# Side-chain replacements in a minibinder against bacterial holo-[acyl-carrier-protein] synthase

Target, holo-[acyl-carrier-protein] synthase: MTNIKGIGTDIVEIDRFKEAIERKGKSLLDRLFTEKEQQYCNKFKDPTIHLAARFAAKESVAKALGKGFGKTLSFLDIEIINDDTGKPNVYLSKKVIKEFKNPEILISISHSKTHAIAFATYCSSHNFSA

Starting binder: GFDGRSLLFDADDNHFVIVSVFYNEETGEIEAYAPQLNLKDPEKDEEPVKVKIKGKDFRKAVRKVLEKAAKKDPRYKKVLEEV

Predicted complex (target, then binder):
Amino acid sequence: MTNIKGIGTDIVEIDRFKEAIERKGKSLLDRLFTEKEQQYCNKFKDPTIHLAARFAAKESVAKALGKGFGKTLSFLDIEIINDDTGKPNVYLSKKVIKEFKNPEILISISHSKTHAIAFATYCSSHNFSA
Amino acid sequence: GFDGRSLLFDADDNHFVIVSVFYNEETGEIEAYAPQLNLKDPEKDEEPVKVKIKGKDFRKAVRKVLEKAAKKDPRYKKVLEEV
């Protein structure tokens, strides 16, 4: 018996992500990240590494949910913010929480100088009170 | 081999394409879709086309989803030329 209902992974080339952000600027950032995510990442010397990692994580979450980004699921429906211990946490929009019946999403992120990778699990959360 | 990969492309000044692919071990298929972001008006985003192919040929899946999308939207034709 398993509580995992889906998994997703993604890998992103950081230099290609950086080039896209440099070319499209704020207009692309605003389609991919909440203001809170952008403010958090801008605390670092190279925000692009942290933004690329969040992009990979959002892709991984969508895949774990069995959804693609498009008209019904936006990158902005998924927000990734680190807590005070440095652990990244996933926050979902009300629309997504309702559709998936309060899902539990766990993520893991790693990066090198050249690539960011992410992994996500999707579990039902309605059994946690027991 | 990759289970999941995202490729990033400019379509034009106001449109950005992301090609997302992943391998579904339960079905033995690669699934690919190519959302397009309207950078000026998010309400004009459309549901992306999706393809599935048997096996693990990542590049074939990327080309197929872009070919399918380009039949309906010429902005994907430019992206297809870069693959």

All structures and binding outcomes here were computed, not measured.

Trial 1. R5M/F16H/E46Y altered the starting binder, the first parent. R5 had formed a salt bridge with target E13, F16 had rested against target A20, K24 and L28, and E46 had grazed target G70 and K71. When introduced together, the replacements greatly impaired predicted binding. No reliable pose emerged. Losing both a charge pair and a hydrophobic ring may have been responsible.

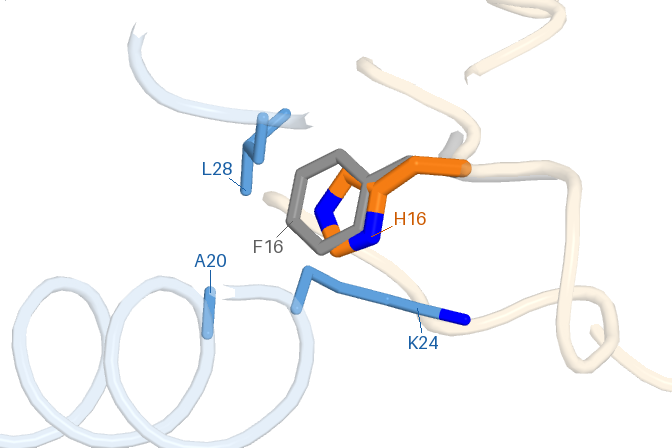
F16H beside target A20, K24 and L28, with the old side chain gray, the new one orange and target residues blue. Dashes in these pictures mark polar contacts in a single prediction; some don't hold up in repeat predictions, and the text doesn't count them.

Trial 2. F22Q/L39I changed a ring lying against target K63 and a loop leucine touching target K24, S27 and L28. This variant was predicted to bind worse. Q22 still met K63, but I39 lost L28, and binder L8 and F16 shifted their contacts. Isoleucine branches closer to the backbone and may have fitted this helical surface less well.

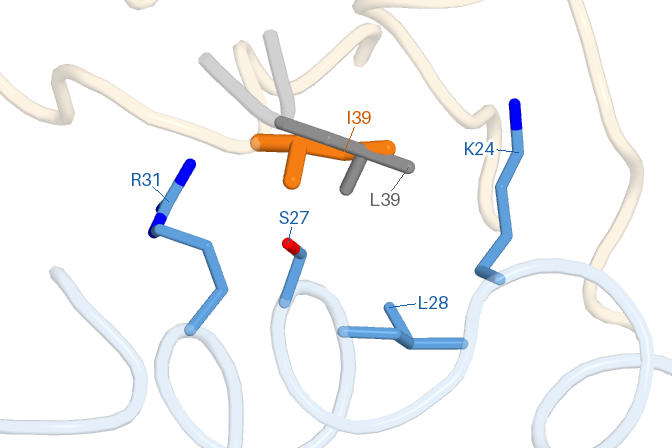
L39I with target K24, S27, L28 and R31.

Trial 3. In F2E/L37E/L39E, F2 had no regular partner, L37 had leaned on target R31, and L39 had covered target K24, S27 and L28. The binder ended up with far worse predicted binding and no dependable pose. Although lysine and arginine lay nearby, the patch apparently needed nonpolar contact more than added negative charge.

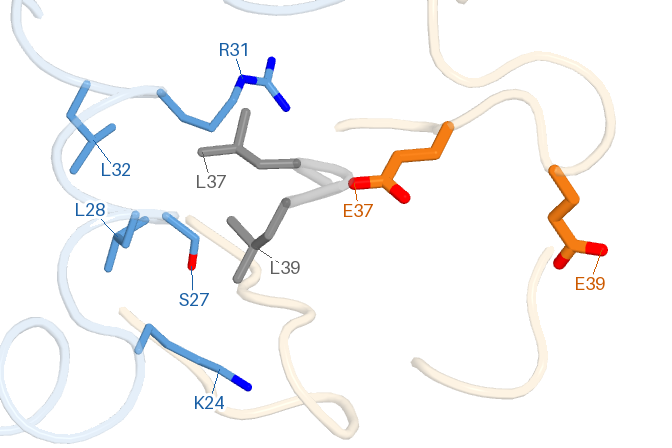
L37E/L39E overlaid on the parent's pose, near target K24, L28 and R31.

Trial 4. D10W/F16L/S20W replaced binder D10, salt-bridged to target R23; F16, against target A20, K24 and L28; and S20, hydrogen-bonded to target E59. Predicted affinity fell relative to the parent. W10 touched target A20, R23 and K24, W20 reached target A62, K63, K67 and G68, and L16 kept only L28. The added bulk seemingly failed to repay the lost polar bonds and ring contacts.

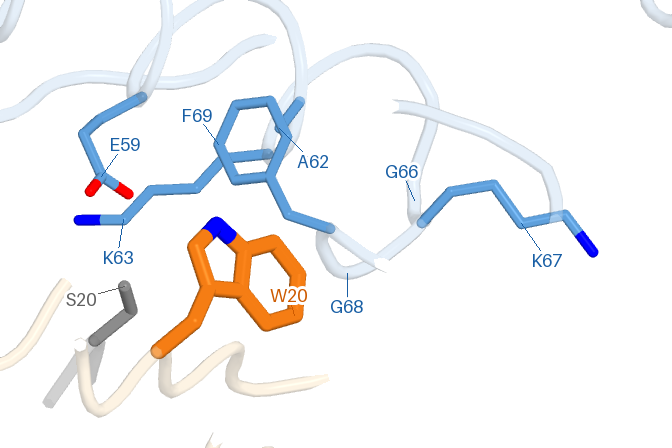
S20W with target E59, A62, K63, K67 and G68.

Trial 5. N38M/P42N/E47D involved N38, whose backbone bonded to target R31; P42, which touched the same arginine; and E47, which bonded to the backbone of target K71. Computed affinity declined sharply, and the binder could not be placed with confidence. Removing proline may have loosened the loop, while aspartate may have been too short to reach K71.

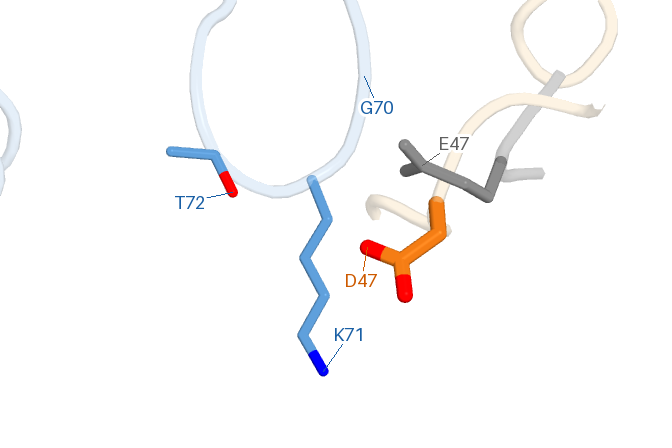
E47D near target G70, K71 and T72.

Trial 6. G4K/E47L altered G4, whose backbone bonded to target T9 and I11, and E47, the partner of the target K71 backbone. The variant was expected to bind less strongly. K4 had no lasting contact, L47 merely lay against K71, and binder S6 lost a hydrogen bond to target D10. The loss of hydrogen bonds at both sites was a plausible cause.

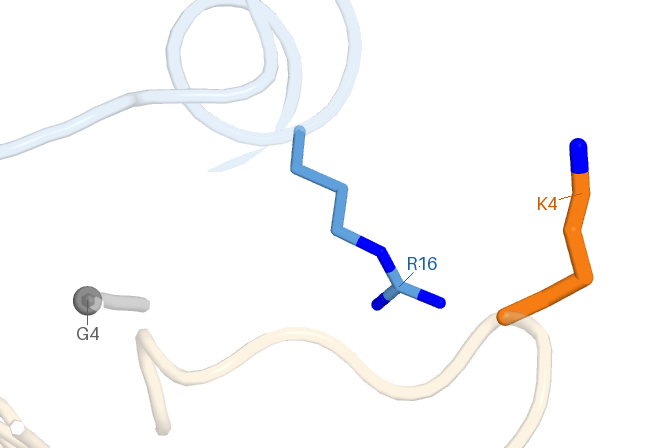
G4K near target R16, with the old binder overlaid on the new pose.

Trial 7. F22E/Q36M replaced the ring against target K63 and a glutamine with no consistent target contact. Together, the replacements greatly improved predicted binding, and the variant became the parent. E22 lay against K63, while M36 made no lasting contact. A carboxylate near lysine might have been favorable, but no salt bridge appeared and the contacts did not explain the gain.

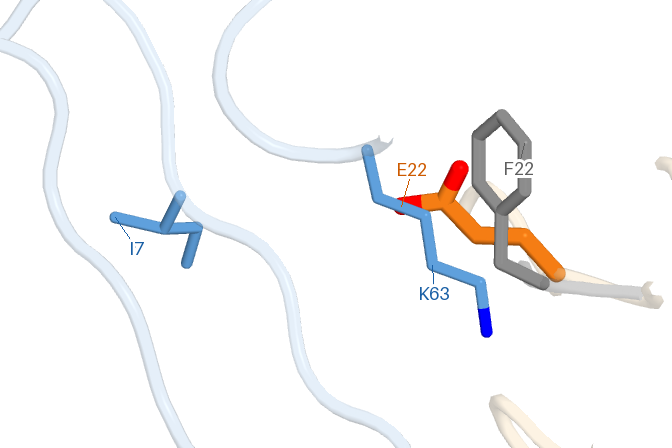
F22E with target I7 and K63.

Trial 8. In L8T/N14E/P35Y, L8 had nestled against target F17 and F55, N14 had brushed target K24, and P35 had touched target F69. This variant bound worse in the prediction. Y35 kept F69 and E14 had no regular partner. T8 made only a backbone bond to target R16, and binder S6 and S20 lost their bonds to target E59. Threonine was probably too small and polar for the two phenylalanines.

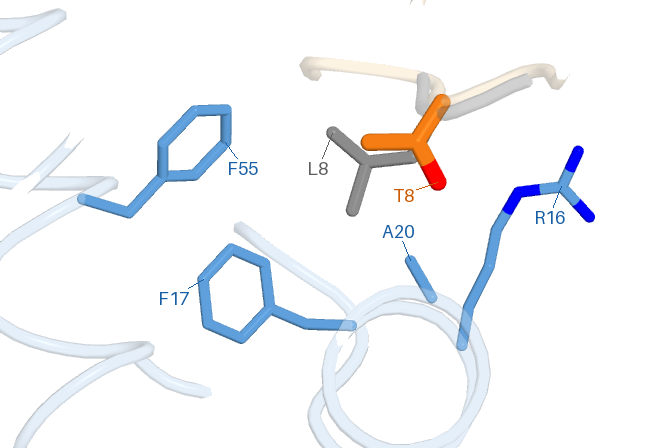
L8T with target R16, F17, A20 and F55.

Trial 9. E22F/P48V restored the original ring beside target K63 and replaced a proline resting on target F69. The binder ended up with weaker predicted binding. F22 still touched K63, V48 scarcely reached F69, and hydrogen bonds from binder V21 to target K63 and binder E47 to target K71 disappeared. This was consistent with a preference for glutamate at position 22, although P48V could also have caused the decline.

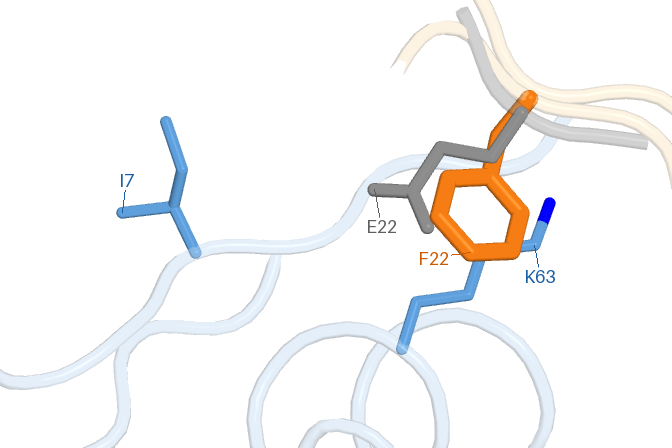
E22F with target I7 and K63.

Trial 10. L37M/N38Q changed two neighbors at target R31, which L37 had met through nonpolar contact and N38 through its backbone. Predicted affinity fell far below the parent's, and no credible pose remained. Both replacements were conservative, so this short strand may have depended on exact side-chain shape.

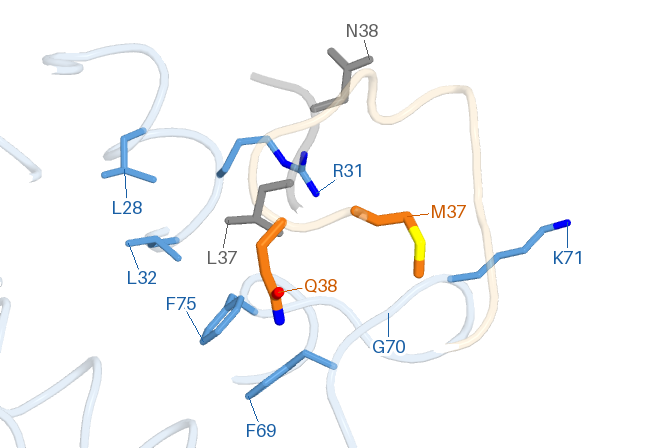
L37M/N38Q overlaid on the parent's pose, near target L28, R31, F69 and F75.

Trial 11. L39Q/P42E replaced the leucine against target K24, S27 and L28 and the proline against target R31. Modelled affinity declined steeply, again without a trustworthy pose. As in trial 3, polar groups had displaced nonpolar ones along this target helix, probably removing useful hydrophobic contact.

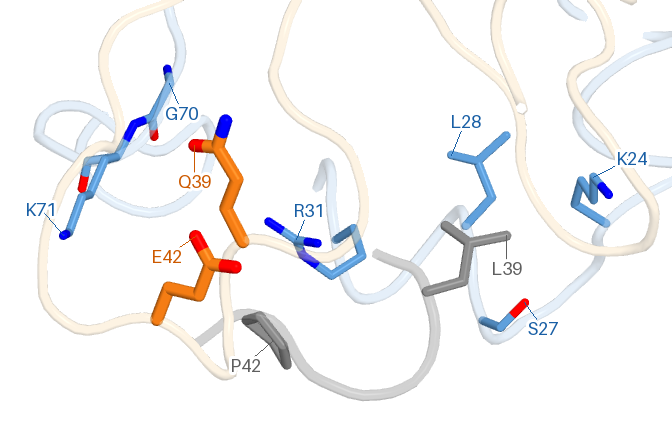
L39Q/P42E overlaid on the parent's pose, near target K24, S27, L28 and R31.

Trial 12. V21L enlarged a strand residue that had met target K63 only through a backbone hydrogen bond. The variant was expected to bind more strongly and became the parent. L21 kept that bond, and distant binder D3 gained contact and a backbone bond with target E13, despite their like charges. Because the leucine side chain made no target contact, its effect was presumably indirect, perhaps through the binder's own packing.

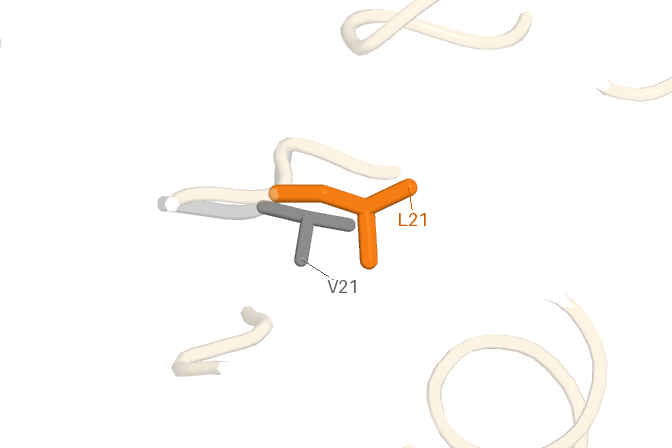
V21L, with no target residue close enough to be drawn.

Trial 13. G4R/Y33N altered G4, now only skimming target I11 and E13, and Y33, which lay against target G68. When introduced into the parent, the pair impaired predicted binding. R4 paired its backbone with target I11 and binder R5 formed a salt bridge with target E13, but binder D3 left E13 and N33 lost G68. Removing a broad ring from the target's glycine-rich loop may have outweighed the new bonds.

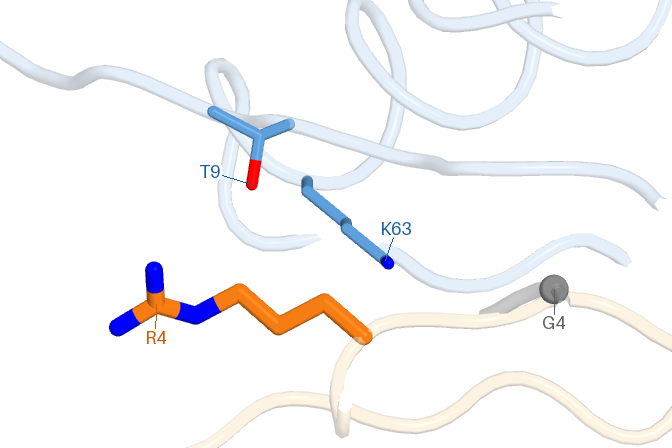
G4R near target T9 and K63, with the old binder overlaid on the new pose.

Trial 14. R5E reversed the charge of a residue that touched target I11 and paired with its backbone. This variant was predicted to bind worse. E5 still touched I11 but lost the backbone bond, and binder D3 lost its contacts with target E13. Repulsion from the acidic target residues D10 and E13 was a likely reason.

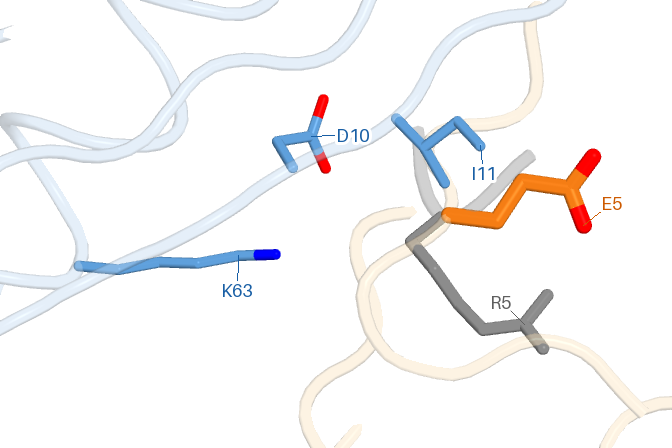
R5E with target D10, I11 and K63.

Trial 15. In S6Y/S20V/E46W, S6 had hydrogen-bonded to target D10 and E59, S20 had also bonded to E59, and E46 had lightly touched target G70 and K71. The binder ended up with much weaker predicted binding, in a shifted pose. Y6 bonded to target D10 and spread over target V12, F55 and E59, while W46 paired its backbone with K71. Neither Y6 nor V20 bonded to E59, suggesting that small hydroxyl side chains suited this site better.

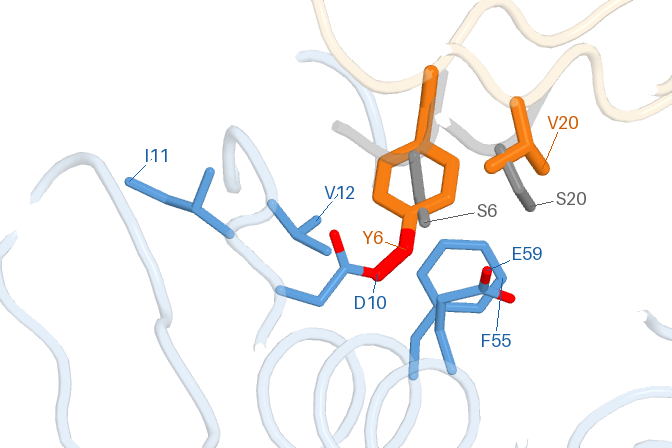
S6Y/S20V with target D10, V12, F55 and E59.

Trial 16. Y33W/I53V/V79A changed the ring against target G68 and two residues without regular target contacts. Predicted affinity rose, and the variant became the parent. W33 covered target K63 as well as G68, while V53 and A79 stayed out of contact. Binder G1 and L7 gained target R16, and binder D10 formed a salt bridge with target K24. The larger ring plausibly helped, although its contribution was not isolated.

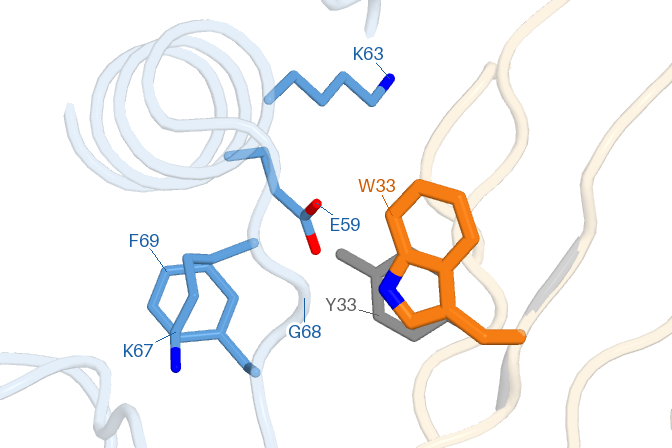
Y33W with target K63, G68 and F69.

Trial 17. S6E/L8F replaced S6, bonded to target D10 and touching target F55 and E59, and L8, seated against target F17, A20 and F55. Computed affinity declined greatly. F8 retained those nonpolar contacts, but E6 lost its hydrogen bonds and sat close to the like charges of target D10 and E59. Binder L21 and E22 also lost target K63. Charge repulsion was the likeliest cause, though the bulkier F8 may have contributed.

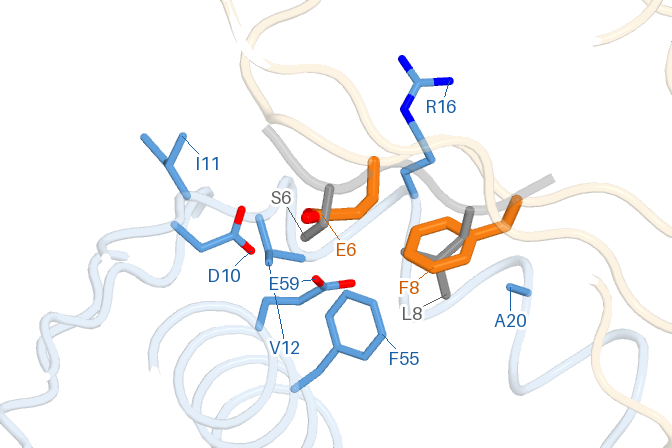
S6E/L8F with target D10, A20, F55 and E59.

The best design came from trial 16. It carried V21L/F22E/Y33W/Q36M/I53V/V79A and was predicted to bind far better than the starting binder, with a confidently modelled interface.

Final binder: GFDGRSLLFDADDNHFVIVSLEYNEETGEIEAWAPMLNLKDPEKDEEPVKVKVKGKDFRKAVRKVLEKAAKKDPRYKKALEEV

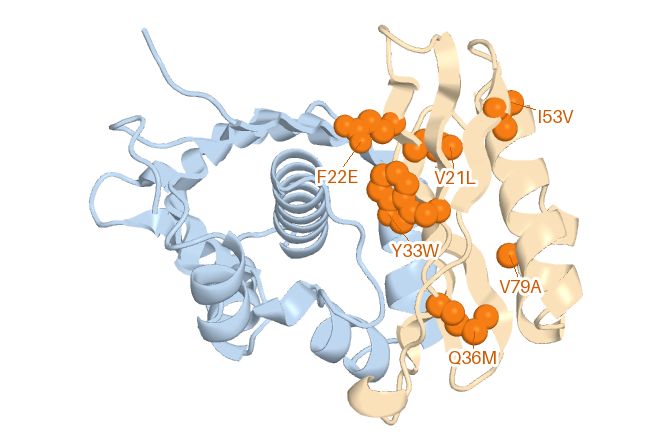
The final complex, with the target pale blue, the binder pale orange and side chains that differ from the start as orange spheres.

The predictions favored a hydrophobic center, with binder L8, F16 and the untested I18 covering target F17, A20, L28, F55 and F75. Binder L37, N38, L39 and P42 held the target helix around R31, and every variant that altered them fared worse. Target D10 and E59 were best met by the small serines at binder positions 6 and 20, while binder D10 and D45 paired with target R23, K24 and R31. Near target K63 and G68, the favored combination was glutamate at binder position 22 and a large aromatic ring at 33, with leucine at 21 probably acting indirectly.

The predictions disfavored acidic side chains at binder positions 5 and 6, bulk at 6 and 20, polar replacements at 8, 37, 39 and 42, and loss of the rings at 16 and 33. Only V21L and R5E were tested alone, so the other preferences remained inferences from combined replacements.